Designing a minibinder against a Pseudovibrio phosphatase

A surface that mixes charged side chains, exposed loop backbone and scattered nonpolar groups poses a chemical problem. A binder must cover the nonpolar parts while compensating the polar ones for the water it displaces. The site here was such a surface, on a low molecular weight phosphatase family protein from Pseudovibrio. All structures and binding outcomes below were predicted by computation, and none came from an assay.

Target sequence: MQATNLLFVCQTNAFLSLLAEAYCNSIAGPEIRAFSAGPAPASAISKSAKKILFEQGLSEAGLEPKSWDIFALPHAPQPDFLVTLQITNEILLQPNWQVAPKVVHWQLNLNQFDGGSKMTKANATKLFNYISATIDRSLAAGFFSNYMARPPFDLKNIA

Starting binder, 64 residues: MRRRRLSRRDAEDAEFFFLIYLELQEELAENGSSSSSESRARRAKYRRLAKQARRQLRALIFSN

Predicted starting complex, target first:
């Protein structure tokens, strides 16, 4: 059985998209595979992400920032869904995918970080709680499994 | 660094990044015969991507 591939994207792939990958893979069944990437990957996973992973009991194994260009290569896992974790112009700069993924924009309120400060632990926890809850709802609703134009369940009754 | 015991999911991901790494090495070998500025830029990009794929693979296989 071929899994549905989710590619979570943020700018640097050092925090939120890595957490989304880790969390999604920790609770999804075998029909979903999560990866993460960014257009401008950092050199390493952020310390804030490591702290959240430890506190949540999630493994940091295999969580490294990487360019989304990797997923445009012919032999790479091909994204079925591109899940952007902020409102940005990143969609305008997408790689030339082999097969265009379906784009999903999960709106995040990042304005509270625009003060130029480093990510606080409290803000890091709020972002993780938001993304984990959004993943929980999306998986429970069958959002990623029903997109293939099957006759509908009523998604409102699944949530 | 110690080699981790891999879950099925981790092993499948390691295979993906290994194959990505091989693909990039093949592209680098093919492009290594050209001296054009476009070819040099493409080789630089592929080298960066290959390092990322290798880092991903190592992060799956080894623990800190």
């Amino acid at each position: 059985m071929q899994a549905t591939n989710l590619l979570f994207v943020c700018q640097t792939n050092a925090f939120l998209s890595l957490l989304a990958e880790a969390y999604c893979n920790s609770i999804a069944g075998p029909e979903i595979r999560a990866f993460s990437a960014g257009p401008a990957p950092a050199s390493a996973i952020s310390k804030s992400a490591k702290k959240i992973l430890f506190e949540q009991g999630l493994s940091e194994a295999g969580l490294e920032p990487k360019s989304w260009d990797i997923f445009a290569l012919p032999h790479a896992p091909q994204p079925d869904f591109l899940v952007t974790l902020q409102i940005t112009n990143e969609i305008l700069l997408q790689p030339n995918w082999q097969v265009a993924p379906k784009v999903v924009h999960w709106q995040l309120n990042l304005n509270q970080f625009d003060g130029g400060s480093k990510m606080t632990k409290a803000n890091a926890t709020k972002l993780f709680n938001y993304i984990s809850a959004t993943i929980d709802r999306s998986l429970a609703a069958g959002f990623f499994s029903n997109y293939m134009a099957r006759p509908p369940f009523d998604l409102k009754n699944i949530a | 660094m110690r080699r981790r015991r891999l879950s099925r999911r981790d092993a499948e991901d390691a295979e993906f990044f290994f194959l990505i790494y091989l693909e990039l090495q093949e592209e680098l070998a093919e492009n290594g015969s050209s001296s054009s500025s476009e070819s040099r830029a493409r080789r630089a990009k592929y080298r960066r991507l290959a390092k990322q794929a290798r880092r991903q693979l190592r992060a799956l296989i080894f623990s800190n």

The binder presented two helices. The first ran past target N25 and R33 toward the loop from L73 to P77, while the second lay along the target stretch from G62 to I70. A script chose the swaps, all in the binder, and each candidate was built from and compared with the best design so far.

1. The first candidate carried F17T/R55Q/Q56Y/L60T. Binder F17 had rested against target K66, R55 had touched E64 and hydrogen-bonded to the S43 backbone, Q56 had touched K66 and bonded to the G62 backbone, and L60 had met G62. The candidate was flagged as probably a far looser binder, and the starting design stayed. No reliable placement on the target emerged, and no single swap could be blamed.

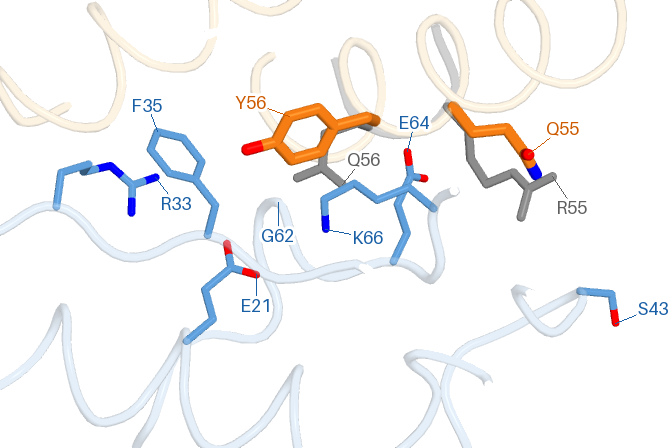
R55Q/Q56Y near target S43, G62, E64 and K66, with old side chains in gray, new ones in orange and target residues in blue. Throughout, dashed lines are the polar contacts of just the one model drawn; a bond that most other predictions lack is treated as absent in the text.

2. I20V removed one carbon from a first-helix side chain that lay against target A76. With this swap, predicted affinity rose, and it was carried forward. Valine still reached A76, while binder L19 gained contact with target H75 and binder R9 lost its hydrogen bond to the target G29 backbone. The smaller side chain may have let the helix settle more comfortably against the loop.

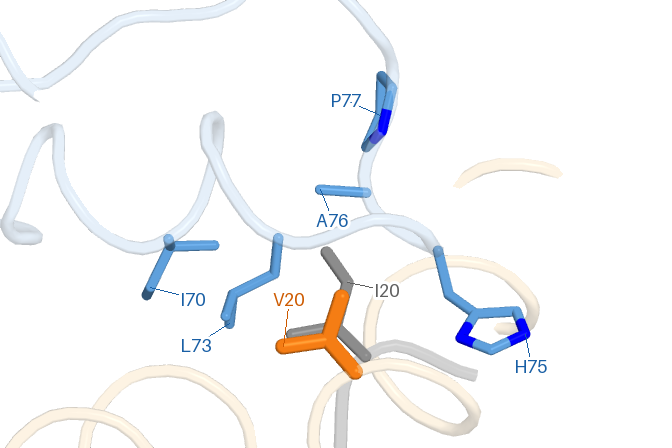
I20V beside target L73, H75, A76 and P77.

3. R9H replaced an arginine that had hydrogen-bonded to both the side chain and backbone of target N25 and lain against the similarly charged R33. Given this swap, the model expected diminished binding, so arginine stayed. Histidine kept only the R33 contact, and binder R4 lost touch with target A61. Arginine's reach and hydrogen bonding apparently outweighed any repulsion from its positive neighbor.

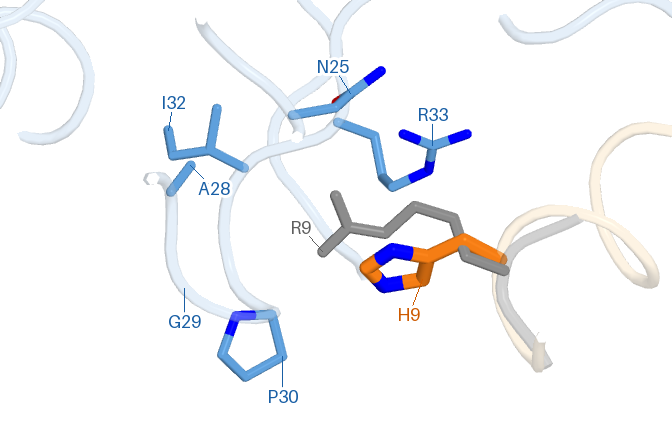
R9H among target N25, A28, I32 and R33.

4. V20F put an aromatic ring where valine had touched target A76. It was judged likely to be highly detrimental to binding and was dropped. The model could not settle on a bound arrangement. With valine ahead of isoleucine and phenylalanine far behind, the space beside A76 seemed to suit a small side chain.

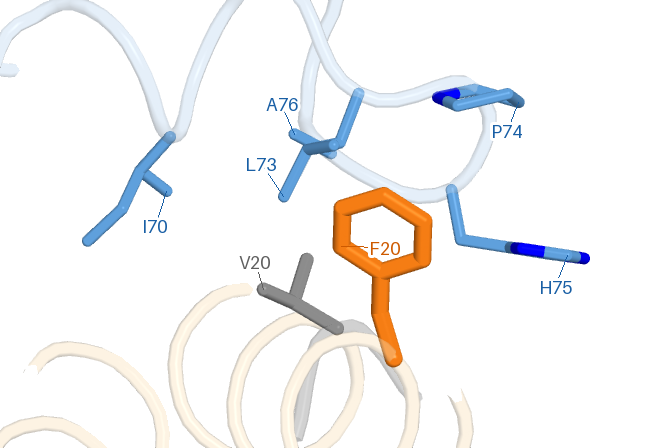
V20F laid onto the earlier design's pose, near target I70, L73 and A76.

5. E23K reversed the charge of a residue that had touched target P74 and hydrogen-bonded to the side chain and backbone of H75. Predicted binding held about level, and glutamate was retained. Lysine leaned against H75 without those bonds. They were perhaps worth little, since exposed polar groups can find equally good partners in water.

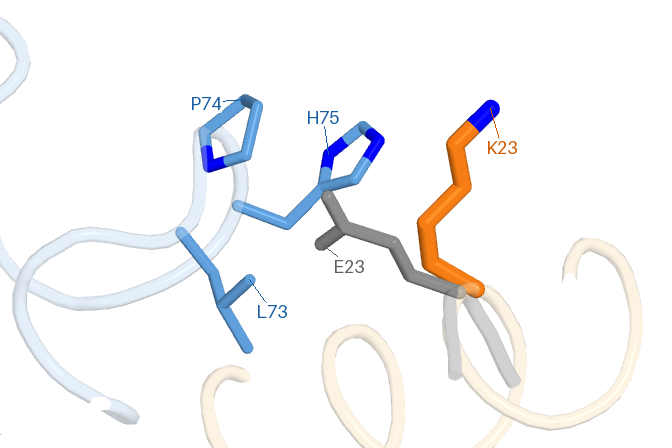
E23K next to target L73, P74 and H75.

6. K45A shortened a second-helix lysine that had lain against target D69 and formed a salt bridge with it. The prediction strongly disfavored complex formation, and the swap was discarded. Alanine made no lasting contact with the target, and binder R55 lost its contact with target E64. The charge pair may have helped hold the whole helix in position.

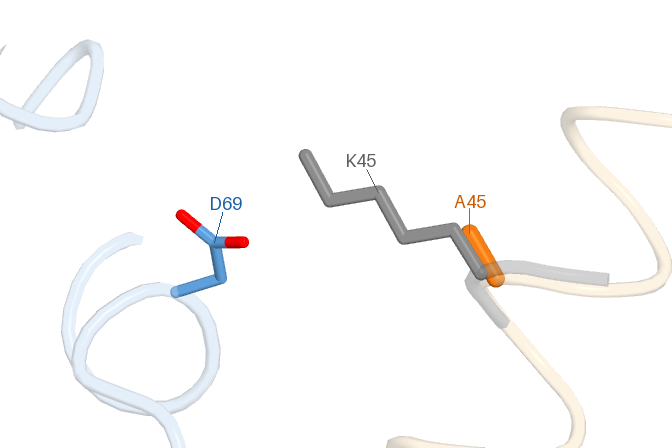
K45A opposite target D69.

7. K45I exchanged the same lysine, the partner of target D69, for a branched nonpolar residue. This candidate was flagged as probably binding far more loosely, so lysine remained. It yielded no trustworthy model of the complex. Because neither a small nor a larger nonpolar group could stand in, the position probably needed lysine's charge and reach.

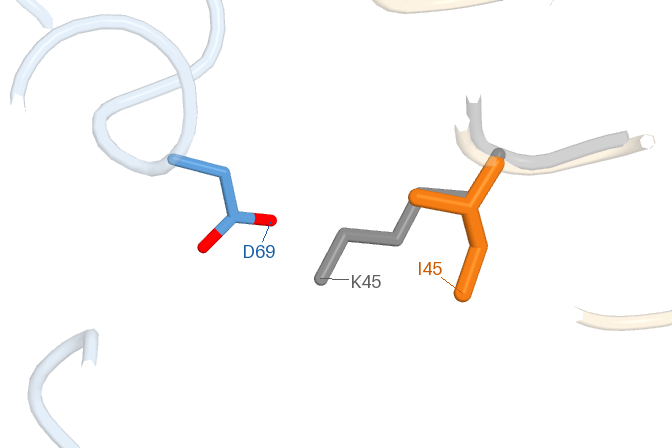
K45I opposite target D69.

8. Q52P changed a glutamine that had rested on target K66 and hydrogen-bonded to the S67 backbone. With proline there, affinity was expected to fall steeply, and the swap was set aside. Where the binder would sit became uncertain. Proline lacks the backbone NH that a helix needs, so the result could reflect a distorted helix as much as lost contacts.

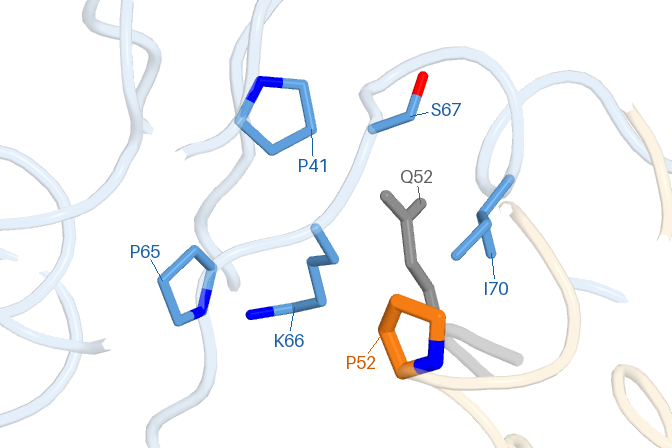
Q52P near target P65, K66, S67 and I70.

9. Q56V replaced a glutamine that had hydrogen-bonded to the target G62 backbone and to K66, which it also lay against. The model expected improved binding, and this became the best design so far. Valine kept the K66 contact without either bond, and binder R4 lost contact with target A61. A compact nonpolar group may have suited the hydrocarbon stem of K66, at less cost in shed water and lost flexibility.

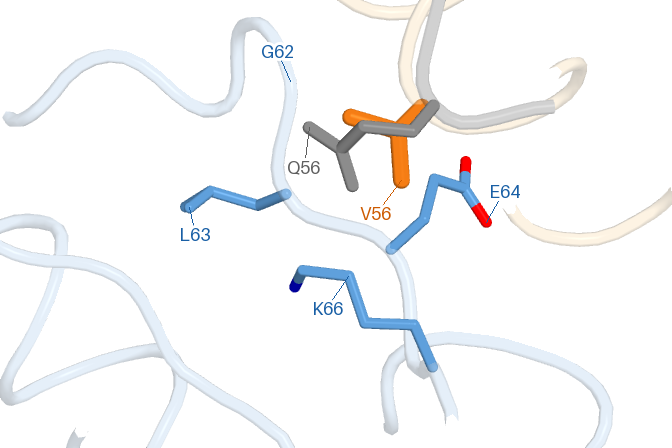
Q56V beside target G62, E64 and K66.

10. E12D shortened an acid that had formed a salt bridge with target R33. It came out as likely neutral for binding and was not adopted. Aspartate only grazed R33, while binder F17 gained contact with target F71. The bridge appeared dispensable, possibly because binder D13 offered R33 another acid.

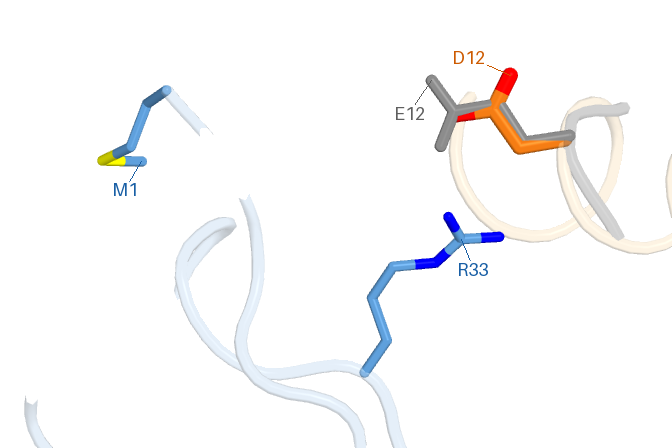
E12D near target M1 and R33.

11. A59S added a hydroxyl to a residue that had touched target G62 and E64 and shared a backbone-to-backbone hydrogen bond with G62. Modelled binding improved, and the swap joined I20V and Q56V. Serine hydrogen-bonded to the G62 backbone and still touched E64, which binder V56 now reached as well. A small polar side chain plausibly suited the backbone left exposed at this glycine.

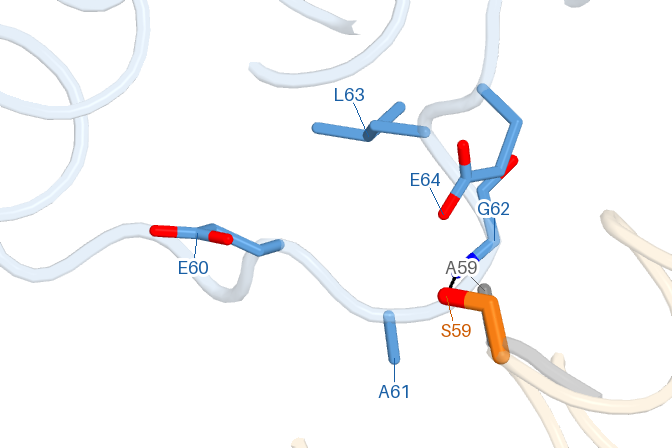
A59S against target A61, G62 and E64.

12. F17Y/L24W/R55K/V56S altered both helices. Binder F17 had contacted target K66, L24 had met L73, R55 had met E64, and V56 had covered G62, E64 and K66. The combination was predicted to disfavor complex formation heavily and went no further. No dependable bound structure was obtained. Added bulk at 17 and 24 or lost nonpolar contact at 56 could have contributed, but the effects could not be separated.

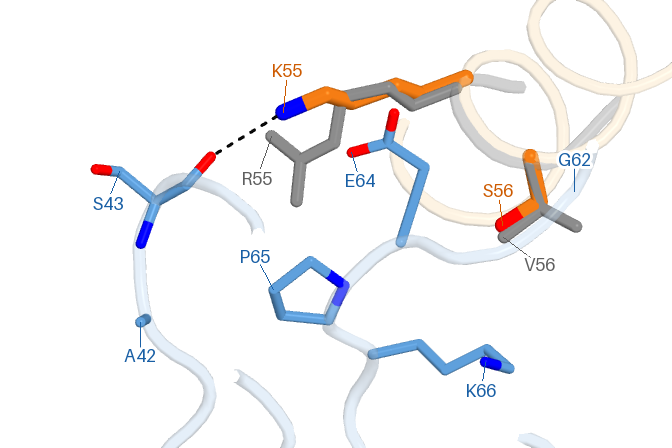
R55K/V56S near target S43, G62, E64 and K66.

13. R42E reversed a second-helix charge that had no persistent contact with the target. The candidate was flagged as probably indistinguishable from the best design so far, which stayed. Glutamate also remained clear of the target, consistent with a position outside the interface. Binder E23 lost its bond to the target H75 backbone at no evident cost.

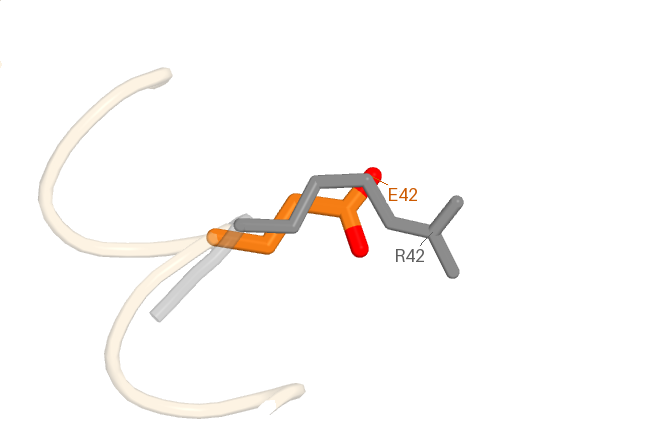
R42E, with no target residue close enough to be drawn.

14. D13N neutralized an acid that had formed a salt bridge with target R33. Predicted affinity held steady, and aspartate was kept. Asparagine only brushed R33 and F35, but binder F16, F17 and V20 gained contacts with target R33, F35 and I70, respectively. These may have offset the loss, or binder E12 may have been partner enough for R33.

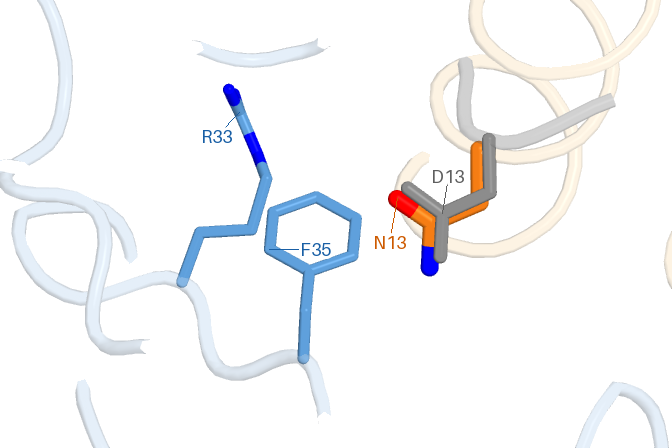
D13N beside target R33 and F35.

15. R43K exchanged one positive residue for another at a position that had not engaged the target. The model expected essentially unaltered binding, and the swap was not taken up. Lysine found no partner on the target either, which probably explained the indifference.

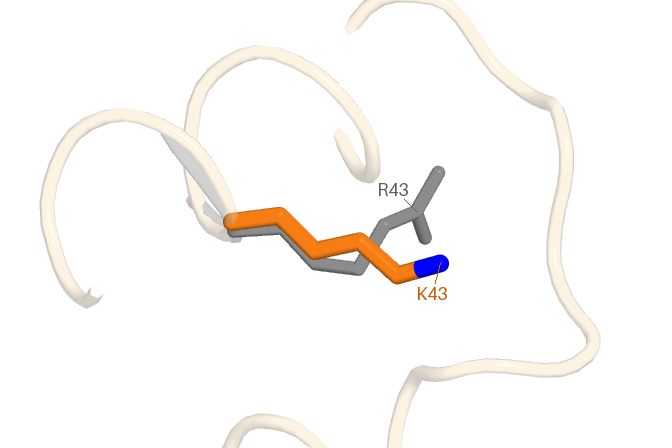
R43K, with no target residue near enough to be shown.

16. E12Q/F16D/L49M/S63E made four swaps together. Binder E12 had formed a salt bridge with target R33, F16 had rested on P77, L49 had touched D69 and I70, and S63 had made no regular contact. The set was judged likely beneficial for binding and was kept. Q12 lay against R33, while D16 took over the salt bridge and still touched P77. M49 extended its contacts to L73, and E63 stayed off the target. Binder F17 gained contact with target F35 and F71, while binder E23 lost P74. The relocated acid and broader nonpolar contact may both have helped, though no swap was tested alone.

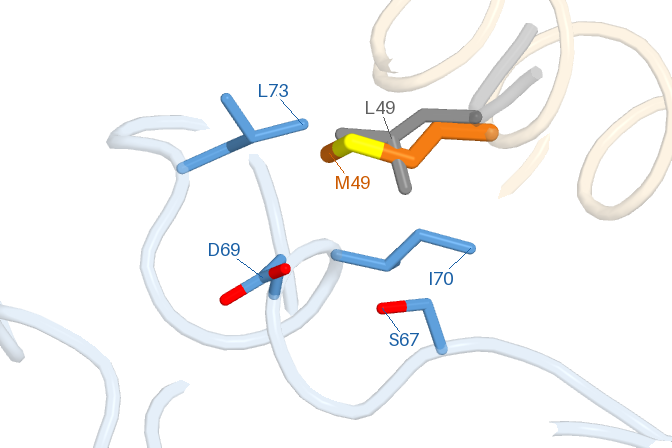
L49M near target D69, I70 and L73.

The best design overall was candidate 16, carrying E12Q/F16D/I20V/L49M/Q56V/A59S/S63E. Its interface was modelled with confidence, and it was predicted to bind far better than the starting design.

Final binder: MRRRRLSRRDAQDAEDFFLVYLELQEELAENGSSSSSESRARRAKYRRMAKQARRVLRSLIFEN

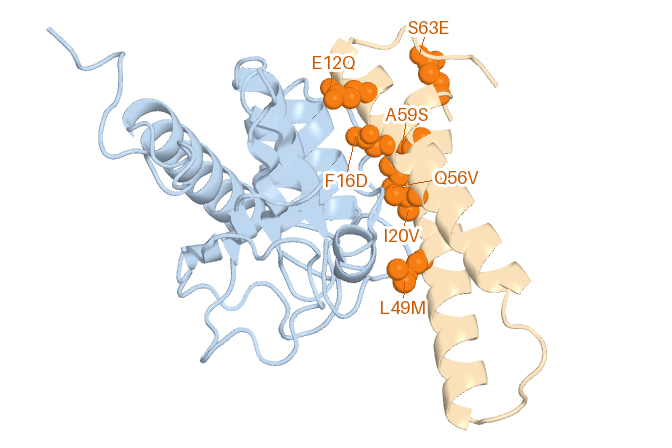
The whole final complex, with the target in pale blue, the binder in pale orange and side chains that differ from the start as orange spheres.

For this target, the predictions favored a few long, positive side chains combined with compact residues against the loops. The clearest anchor was binder K45, paired with target D69, followed by binder R9, which hydrogen-bonded to target N25 and nearby backbone. Valine suited binder position 20, facing target A76, and position 56, facing K66, while serine suited position 59, beside the G62 backbone.

The favored design also gave target R33 acidic partners at binder positions 13 and 16, although the bridges from 12 and 13 had each seemed individually dispensable. Binder F17, L24 and M49 supplied nonpolar contact around target F35, I70, F71 and L73, but none was varied alone. Binder positions 23, 42 and 43 tolerated the swaps tried. The predictions argued against nonpolar replacements at 45, histidine at 9, a bulky ring at 20 and proline within the helix at 52.